# A Strand, a Helix and a Minibinder: Designing Against YbgC

A binder for this site has to satisfy two neighbours at once. One is a β-strand whose backbone can pair with another strand, and whose side chains mix greasy residues with charged ones. The other is a helix that offers a little oily surface among histidine, threonine, lysine, glutamate and arginine. Too much polarity wastes the oily patches, and too much bulk may not fit between the charged groups.

The target is YbgC, an acyl-CoA thioester hydrolase from Alphaproteobacteria. All the structures here are computed models, and every change in binding is a prediction, not a measurement.

Target sequence: MKKIHCSDFTVFYEDTDSTGFSYHTSYLKFAERARSKMLIDSFPDIVSKINLKTHFFVIREINVEYFKPAFLFDNLIISTFFVRNQMASFHLQHNVLRDKTLLCKIKVKLVWIDAESKLPLRLPSDLISRFKLMEVV

The starting design is a minibinder of 70 residues: MRRVRATGALEVALELLSEIEAEDPGMAGATVNIVHDYHRDDEGRDVLDIRVTATKDGRERVRAERFLLS

Predicted structure:
């Protein structure tokens, strides 16, 4: 499992509710943003296809383990890991950290879809080769 | 049947998770599994089934809903 991207987020009022931090929803939203930032930073051709609405990534499965809450104004780091891939899908893990403490672990399976046929497509070969070459400390 | 775009599937899954928490606040901190099943129904419509399962202390709560893909 290789770390391929890091993003930081601050917990703001919009991430909280009357009971405090909305950790179930907020961690998943932060993970989605981290995933999107990774694509924007490293895969402009893939982003272009998504913007032209010829291709999509769709979520097939998510698994979430919550360990500890976050608090208003916390600075969180989301570390994204490439786990493995199949022909048309890949698995990522997002670790949500405060300082060096793991708050939440999110595993996600994404599928590459042709927008016209709505069928799974073989992943771009440069996506997987880039994931295997990308490493962030 | 409510409509959803494939790119909006996460948002509706989060609504289902929020319903579980609202009905059972003791599920706060539960391990969560979300499955998205994309398929065509018997009438040829593209549909998305979403199933959210929360598990904590041997208890399980489930919400499932079918959406029309647009």
């Amino acid at each position: 499992m290789k770390k391929i991207h890091c993003s930081d987020f601050t917990v703001f009022y919009e991430d909280t509710d009357s009971t405090g931090f909305s950790y179930h929803t907020s961690y998943l939203k932060f993970a989605e943003r981290a995933r999107s930032k990774m694509l924007i930073d490293s895969f402009p051709d893939i982003v272009s296809k998504i913007n032209l609405k010829t291709h999509f990534f769709v979520i097939r499965e998510i698994n979430v383990e919550y360990f500890k809450p976050a608090f208003l104004f916390d600075n969180l780091i989301i570390s994204t890991f490439f786990v493995r891939n199949q022909m048309a899908s890949f698995h990522l893990q997002h670790n949500v950290l405060r300082d060096k403490t793991l708050l939440c672990k999110i595993k996600v399976k994404l599928v590459w879809i042709d927008a016209e046929s709505k069928l799974p497509l073989r992943l771009p070969s440069d996506l997987i080769s880039r994931f295997k070459l990308m490493e962030v400390v | 049947m409510r409509r959803v775009r494939a790119t909006g599937a996460l948002e509706v899954a989060l609504e289902l998770l929020s319903e579980i928490e609202a009905e059972d606040p003791g599920m706060a901190g539960a391990t969560v599994n979300i499955v998205h099943d994309y398929h065509r129904d018997d009438e040829g419509r593209d549909v998305l089934d979403i199933r959210v399962t929360a598990t904590k202390d041997g208890r399980e709560r489930v919400r499932a809903e079918r959406f029309l893909l647009s």

Its first helix sets Leu10, Leu14 and Leu17 against the target's helix, with Leu10 also reaching the target's Ile59. Its first strand, around Val32 to Tyr38, pairs with the target strand that runs from Val58 to Val64. Each design below changes one or two residues of the current lead.

## 1. Valine in place of Ile34

Can the central strand residue be slightly smaller? Ile34 lies against the target's Ile62, and the two residues pair through their backbones. The edit is predicted to bind much more weakly, so the starting design stays the lead. Val34 keeps both the pairing and the contact with Ile62, so the contacts don't explain the size of the drop. Valine's smaller greasy surface is a possible contributor.

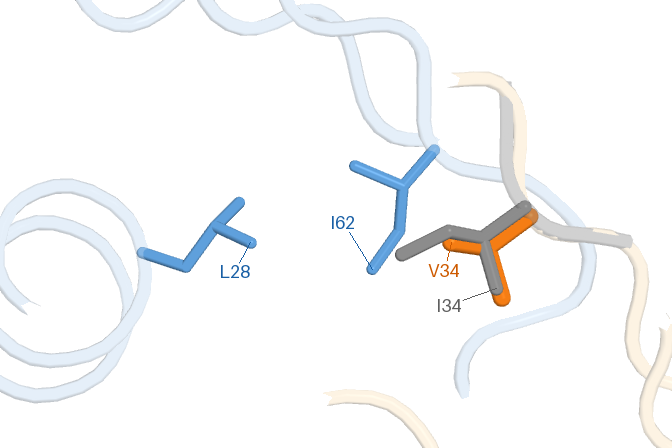
Valine in place of the binder's Ile34, near the target's Leu28 and Ile62, with the old side chain gray, the new one orange and the target's residues blue. Throughout, dashed lines are the polar contacts of just the one model drawn; a bond that most other predictions lack is treated as absent in the text.

## 2. Aspartate in place of Leu14

Would a charge suit the middle of the helix? Leu14 sits against Thr25, Leu28 and Lys29 of the target. With aspartate there, the design is predicted to bind more weakly, and the lead is unchanged. Asp14 gains a hydrogen bond to Thr25 but no longer touches Leu28 or Lys29. One polar contact probably doesn't repay the lost greasy surface and the cost of drying a charge.

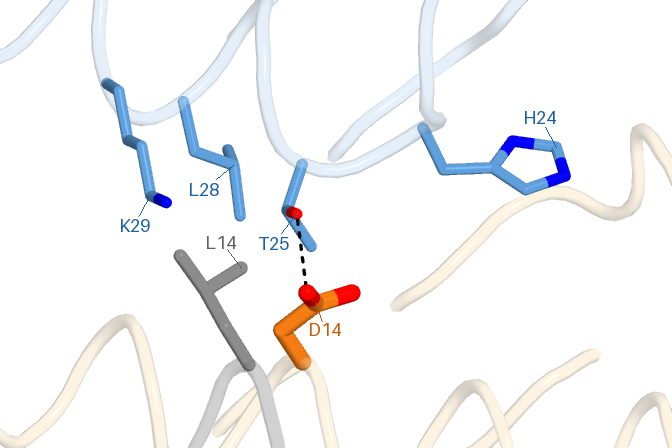
Aspartate in place of the binder's Leu14, beside the target's His24, Thr25, Leu28 and Lys29.

## 3. Isoleucine in place of Val35, glutamine in place of Asp37

What happens when two strand residues change together? Val35 rests on the target's Glu61, while Asp37 only grazes Arg60. The pair is predicted to bind about as tightly as the current lead, which is kept. Ile35 still meets Glu61, and Gln37 has no lasting contact with the target. Since Asp37 touched so little to begin with, it probably had little to lose.

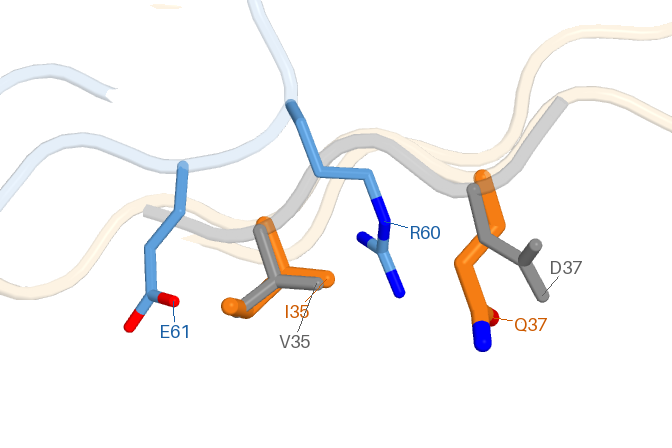
Isoleucine in place of the binder's Val35 and glutamine in place of Asp37, near the target's Arg60 and Glu61.

## 4. Tyrosine in place of Leu14

If not a charge, could a large aromatic ring work at position 14? Leucine there touches Thr25, Leu28 and Lys29. The tyrosine design is predicted to destabilize the complex relative to the current lead, and it is set aside. Tyr14 reaches the same three target residues, so the contact list gives no clear reason. The extra bulk may simply be hard to accommodate.

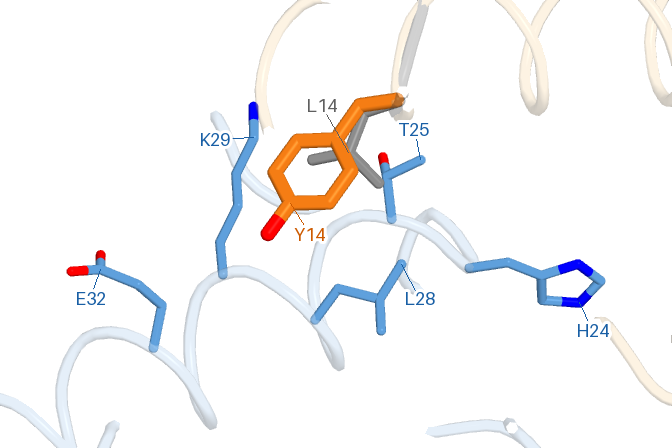
Tyrosine in place of the binder's Leu14, among the target's His24, Thr25, Leu28, Lys29 and Glu32.

## 5. Valine in place of Leu14, isoleucine in place of Ala28

Does a smaller residue at position 14 do better, paired with a larger one in the loop? Leu14 covers Thr25, Leu28 and Lys29, and Ala28 just brushes Tyr23 and His24. This design is predicted to bind more tightly and becomes the current lead, so both edits carry forward. Val14 keeps Thr25 and Leu28 but lets go of Lys29, while Ile28 has no steady contact in this model. Valine may fit the mixed surface with less crowding, but the two edits came together and the credit can't be divided.

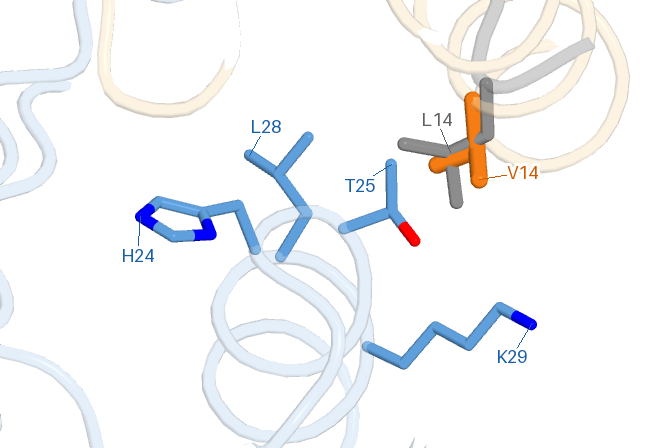
Valine in place of the binder's Leu14, facing the target's His24, Thr25, Leu28 and Lys29.

## 6. Phenylalanine in place of Leu10, tryptophan in place of Asp46

Can aromatic rings widen the interface at two separate places? Leu10 touches Glu32 and Ile59 of the target, and Asp46 forms a salt bridge with Lys118. The double edit is predicted to bind about as tightly as the lead, which stays. Phe10 spreads over Leu28, Lys29, Glu32, Ile59 and Ile62, and Trp46 lies on Lys118 and Leu119. Against those gains, the salt bridge is gone, and so is a hydrogen bond from Tyr38 to the backbone of Ile59. Gains and losses may roughly cancel.

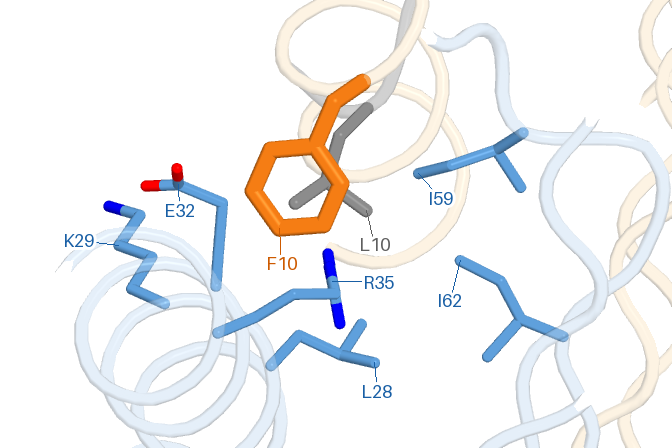
Phenylalanine in place of the binder's Leu10, near the target's Leu28, Lys29, Glu32, Arg35, Ile59 and Ile62.

## 7. Aspartate in place of Glu21

Does the length of the acid near the end of the helix matter? In the current lead, Glu21 makes only slight contact with His24 and Thr25. Shortening it to aspartate is predicted to leave binding about the same, and the lead stands. Asp21 still grazes His24. The charge is unchanged and the contact was marginal, which fits the small effect.

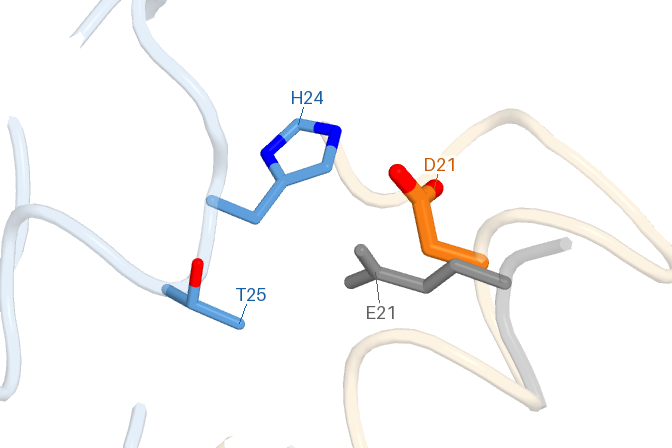
Aspartate in place of the binder's Glu21, near the target's His24 and Thr25.

## 8. Isoleucine in place of Val35

What does the isoleucine at position 35 do on its own, now in the newer lead? Val35 sits against the target's Glu61. The single edit is predicted to make no real difference, and valine stays. Ile35 meets the same glutamate. Added greasy surface facing a charged residue probably has little to gain.

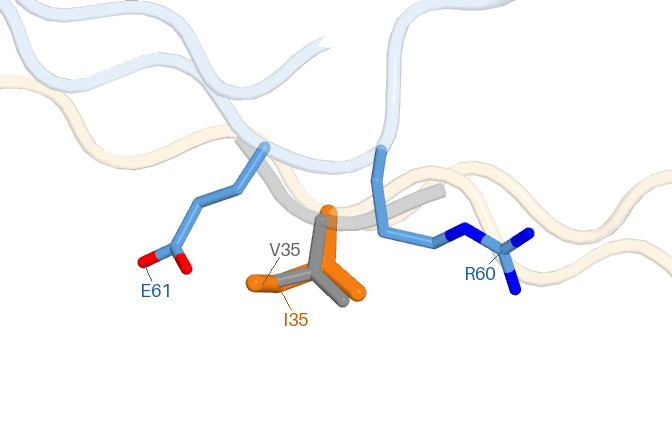
Isoleucine in place of the binder's Val35, by the target's Arg60 and Glu61.

## 9. Arginine in place of Leu17, valine in place of Ala30

Could a positive charge replace the last leucine of the helix face while the loop gains some bulk? Leu17 rests on Thr25, and Ala30 lightly touches Val64 and Tyr66. Together these edits are predicted to destabilize the complex strongly, and neither is kept. Arg17 still reaches Thr25, and Val30 even gains backbone pairing with Tyr66, but Val32 loses its side-chain contact with Val64. Swapping a greasy residue for a charged one is a likely cost, though the pair can't be separated here.

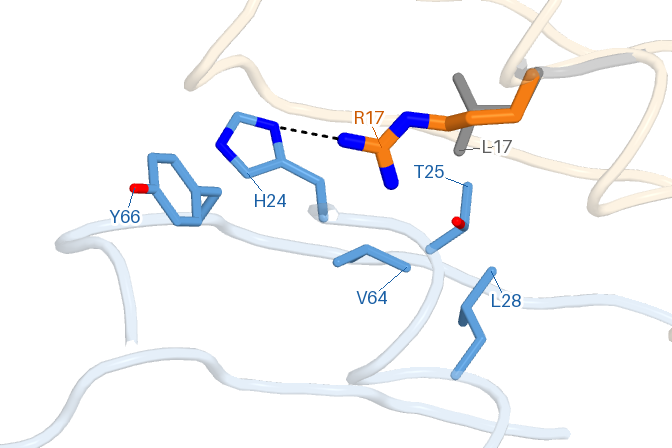
Arginine in place of the binder's Leu17, near the target's His24, Thr25, Leu28, Val64 and Tyr66.

## 10. Phenylalanine in place of His36

Is a polar ring or a greasy one better in the middle of the strand? His36 lies on Ile59 and Arg60, its side chain hydrogen-bonds to the backbone of Ile59, and its own backbone pairs with Arg60. The phenylalanine design is predicted to bind more tightly, and it becomes the current lead. Phe36 gives up the side-chain hydrogen bond, keeps the pairing with Arg60, and touches Ile62 as well as Ile59 and Arg60. A less polar ring probably suits the two isoleucines better. As a single edit, this one earns its own credit.

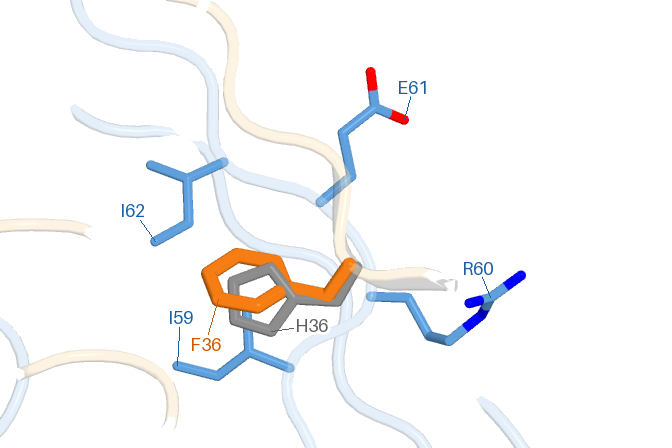
Phenylalanine in place of the binder's His36, across the target's Ile59, Arg60, Glu61 and Ile62.

## 11. Threonine in place of Leu17, leucine in place of Tyr38

Can the helix take a small polar residue while the strand gives up its tyrosine? Leu17 touches Thr25. Tyr38 covers Val58 and Arg60, and its side chain hydrogen-bonds to the backbone of Ile59. The double edit is predicted to bind more weakly, so the lead holds. Thr17 still meets Thr25, but Leu38 only skims Arg60 and Lys118. Losing tyrosine's hydrogen bond and broad contact is a plausible cause, though threonine may share the blame.

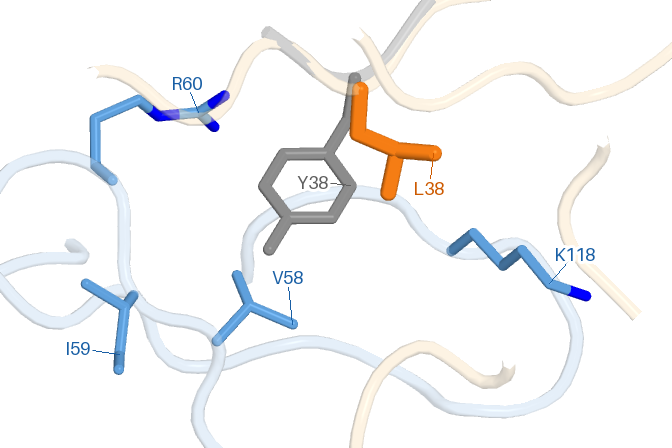
Leucine in place of the binder's Tyr38, near the target's Val58, Ile59, Arg60 and Lys118.

## 12. Leucine in place of Val14, phenylalanine in place of Leu17

What if both helix positions grow? Val14 touches Thr25 and Leu28, and Leu17 touches Thr25. The larger pair is predicted to bind about as tightly as the current lead, which remains. Leu14 regains Lys29, and Phe17 extends to Leu28 and Tyr66, while Val32 loses its side-chain contact with Val64. That loss may offset the added greasy contact.

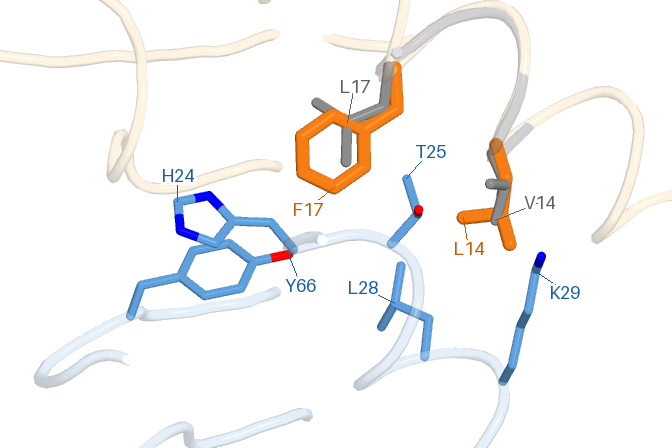
Leucine in place of the binder's Val14 and phenylalanine in place of Leu17, near the target's His24, Thr25, Leu28, Lys29 and Tyr66.

## 13. Serine in place of Ala30

Does a small polar residue help the loop just before the strand? Ala30 makes only light contact with Val64 and Tyr66. Serine is predicted to leave binding essentially unchanged, and alanine is retained. Ser30 gains backbone pairing with Tyr66, yet the prediction shows no clear benefit from it. The contacts don't say why.

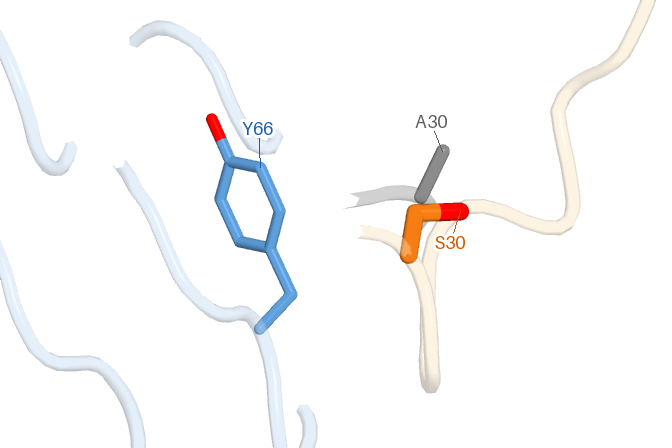
Serine in place of the binder's Ala30, beside the target's Tyr66.

## 14. Tryptophan in place of Leu10

Can position 10 hold the largest side chain of all? Leu10 sits against Glu32 and Ile59. Tryptophan there is predicted to bind more weakly, and leucine stays. Trp10 keeps both contacts and adds Lys29, so contact alone doesn't account for the result. Its size may demand adjustments that the extra contact doesn't repay.

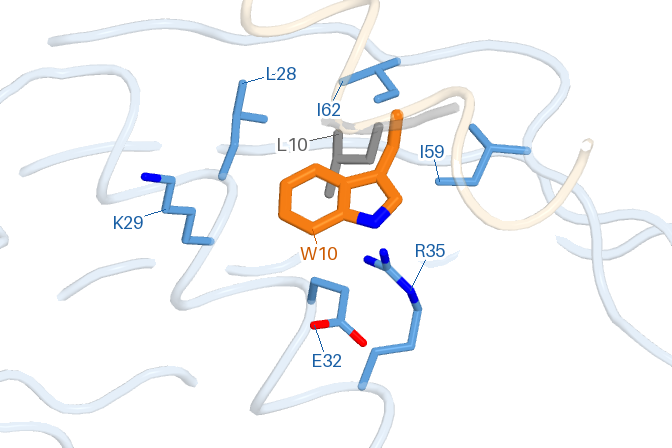
Tryptophan in place of the binder's Leu10, near the target's Leu28, Lys29, Glu32, Arg35, Ile59 and Ile62.

## 15. Glutamate in place of Ala6, arginine in place of Val32

Can charges be added at both edges of the site? Ala6 touches the target's Phe56, and Val32 lies on Val64 while pairing with its backbone. This design is predicted to destabilize the complex, and the lead is unchanged. Glu6 touches Phe56 and Val58 and forms a salt bridge with Lys118. Arg32 keeps the backbone pairing but loses the side-chain contact with Val64. That lost greasy contact may outweigh the new salt bridge.

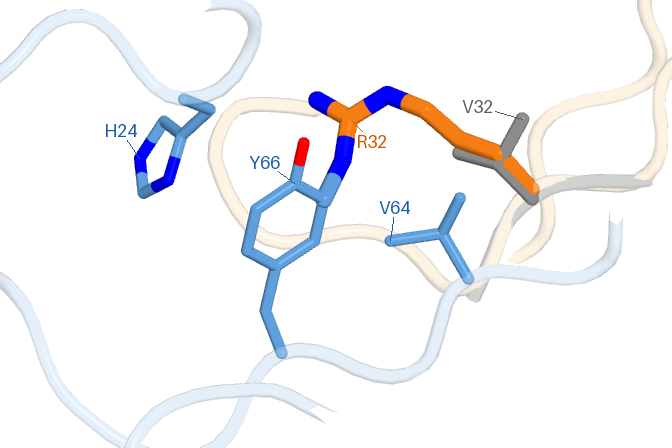
Arginine in place of the binder's Val32, near the target's His24, Val64 and Tyr66.

## 16. Glutamate in place of Asn33, tryptophan in place of Ile34

What if two adjacent strand residues both grow? Asn33 hydrogen-bonds to Glu61 and Asn63, and Ile34 meets Ile62 through both side chain and backbone. The pair is predicted to bind more weakly, and both original residues stay. Trp34 covers Leu28, Ile62 and Val64, but Leu10 loses Glu32 and Ile59. Glu33 loses both hydrogen bonds, and its negative charge near Glu61 is probably unwelcome.

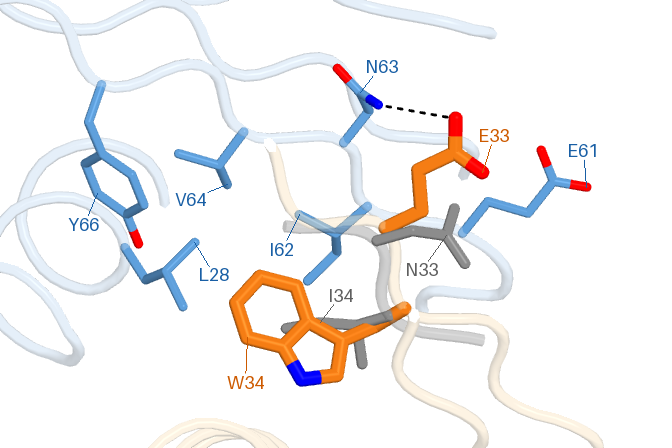
Glutamate in place of the binder's Asn33 and tryptophan in place of Ile34, near the target's Leu28, Glu61, Ile62, Asn63, Val64 and Tyr66.

## 17. Leucine in place of Val32, tryptophan in place of Asp46

Can a longer greasy residue at position 32 go with a ring at position 46? Val32 touches and pairs with Val64, and Asp46 holds its salt bridge to Lys118. The double edit is predicted to bind about as tightly as the current lead, which is kept. Leu32 adds His24, and Trp46 rests on Lys118, but the salt bridge goes and Ile34 loses its side-chain contact with Ile62. These changes may balance out.

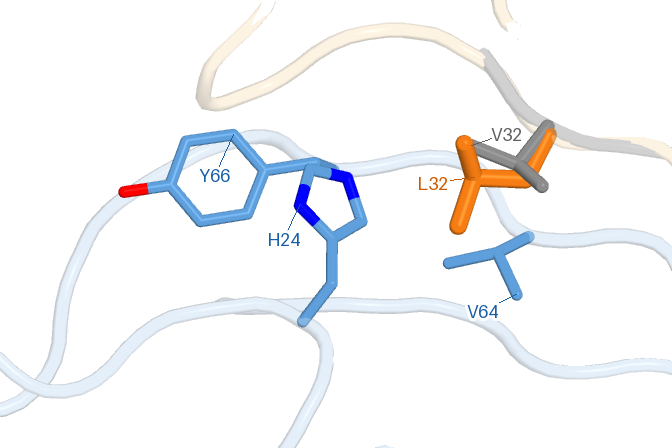
Leucine in place of the binder's Val32, near the target's His24, Val64 and Tyr66.

## The overall best

The best design is the one that combines Val14, Ile28 and Phe36. It is predicted to bind far more tightly than the starting design, and its modelled interface is a confident one.

Final sequence: MRRVRATGALEVAVELLSEIEAEDPGMIGATVNIVFDYHRDDEGRDVLDIRVTATKDGRERVRAERFLLS

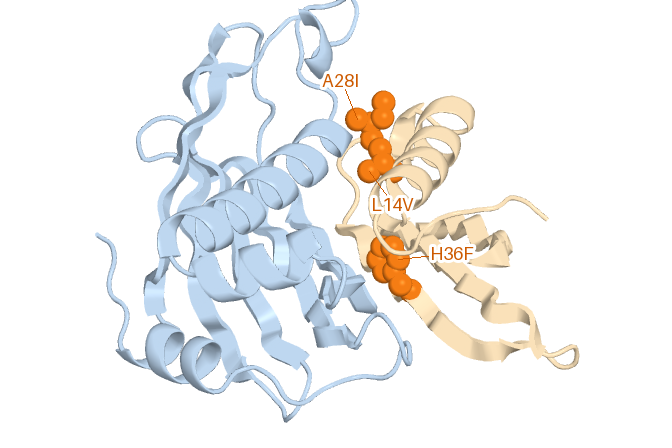
The whole final complex, with the target pale blue, the binder pale orange, and the side chains that differ from the start shown as orange spheres.

## What this target wants from a binder

The predictions favor a binder strand that pairs with the target's strand and presents greasy side chains to its greasy residues. Position 34 wants isoleucine: valine alone costs a lot, and tryptophan fares worse alongside an edit at 33. Position 36 favors phenylalanine over histidine, the clearest single gain. Valine or leucine seems to serve at 32, while arginine there came with a loss in a paired edit. Tyrosine at 38 and asparagine at 33 are worth keeping for their hydrogen bonds, though both were tested only in pairs.

On the helix, position 14 favors a modest greasy residue over aspartate or tyrosine. Valine's advantage there remains shared with Ile28. Position 10 suits leucine, may tolerate phenylalanine, and does poorly with tryptophan. Position 17 appears to prefer a greasy residue, since arginine and threonine both appeared in weaker pairs.

Elsewhere there is more freedom. Valine and isoleucine are interchangeable at 35, as are glutamate and aspartate at 21 and alanine and serine at 30. The salt bridge from Asp46 to Lys118 looks replaceable by tryptophan, at least in the pairs tried.

The main things to avoid are charges in place of greasy contacts and bulk added for its own sake. Several designs here touch more of the target without any predicted gain.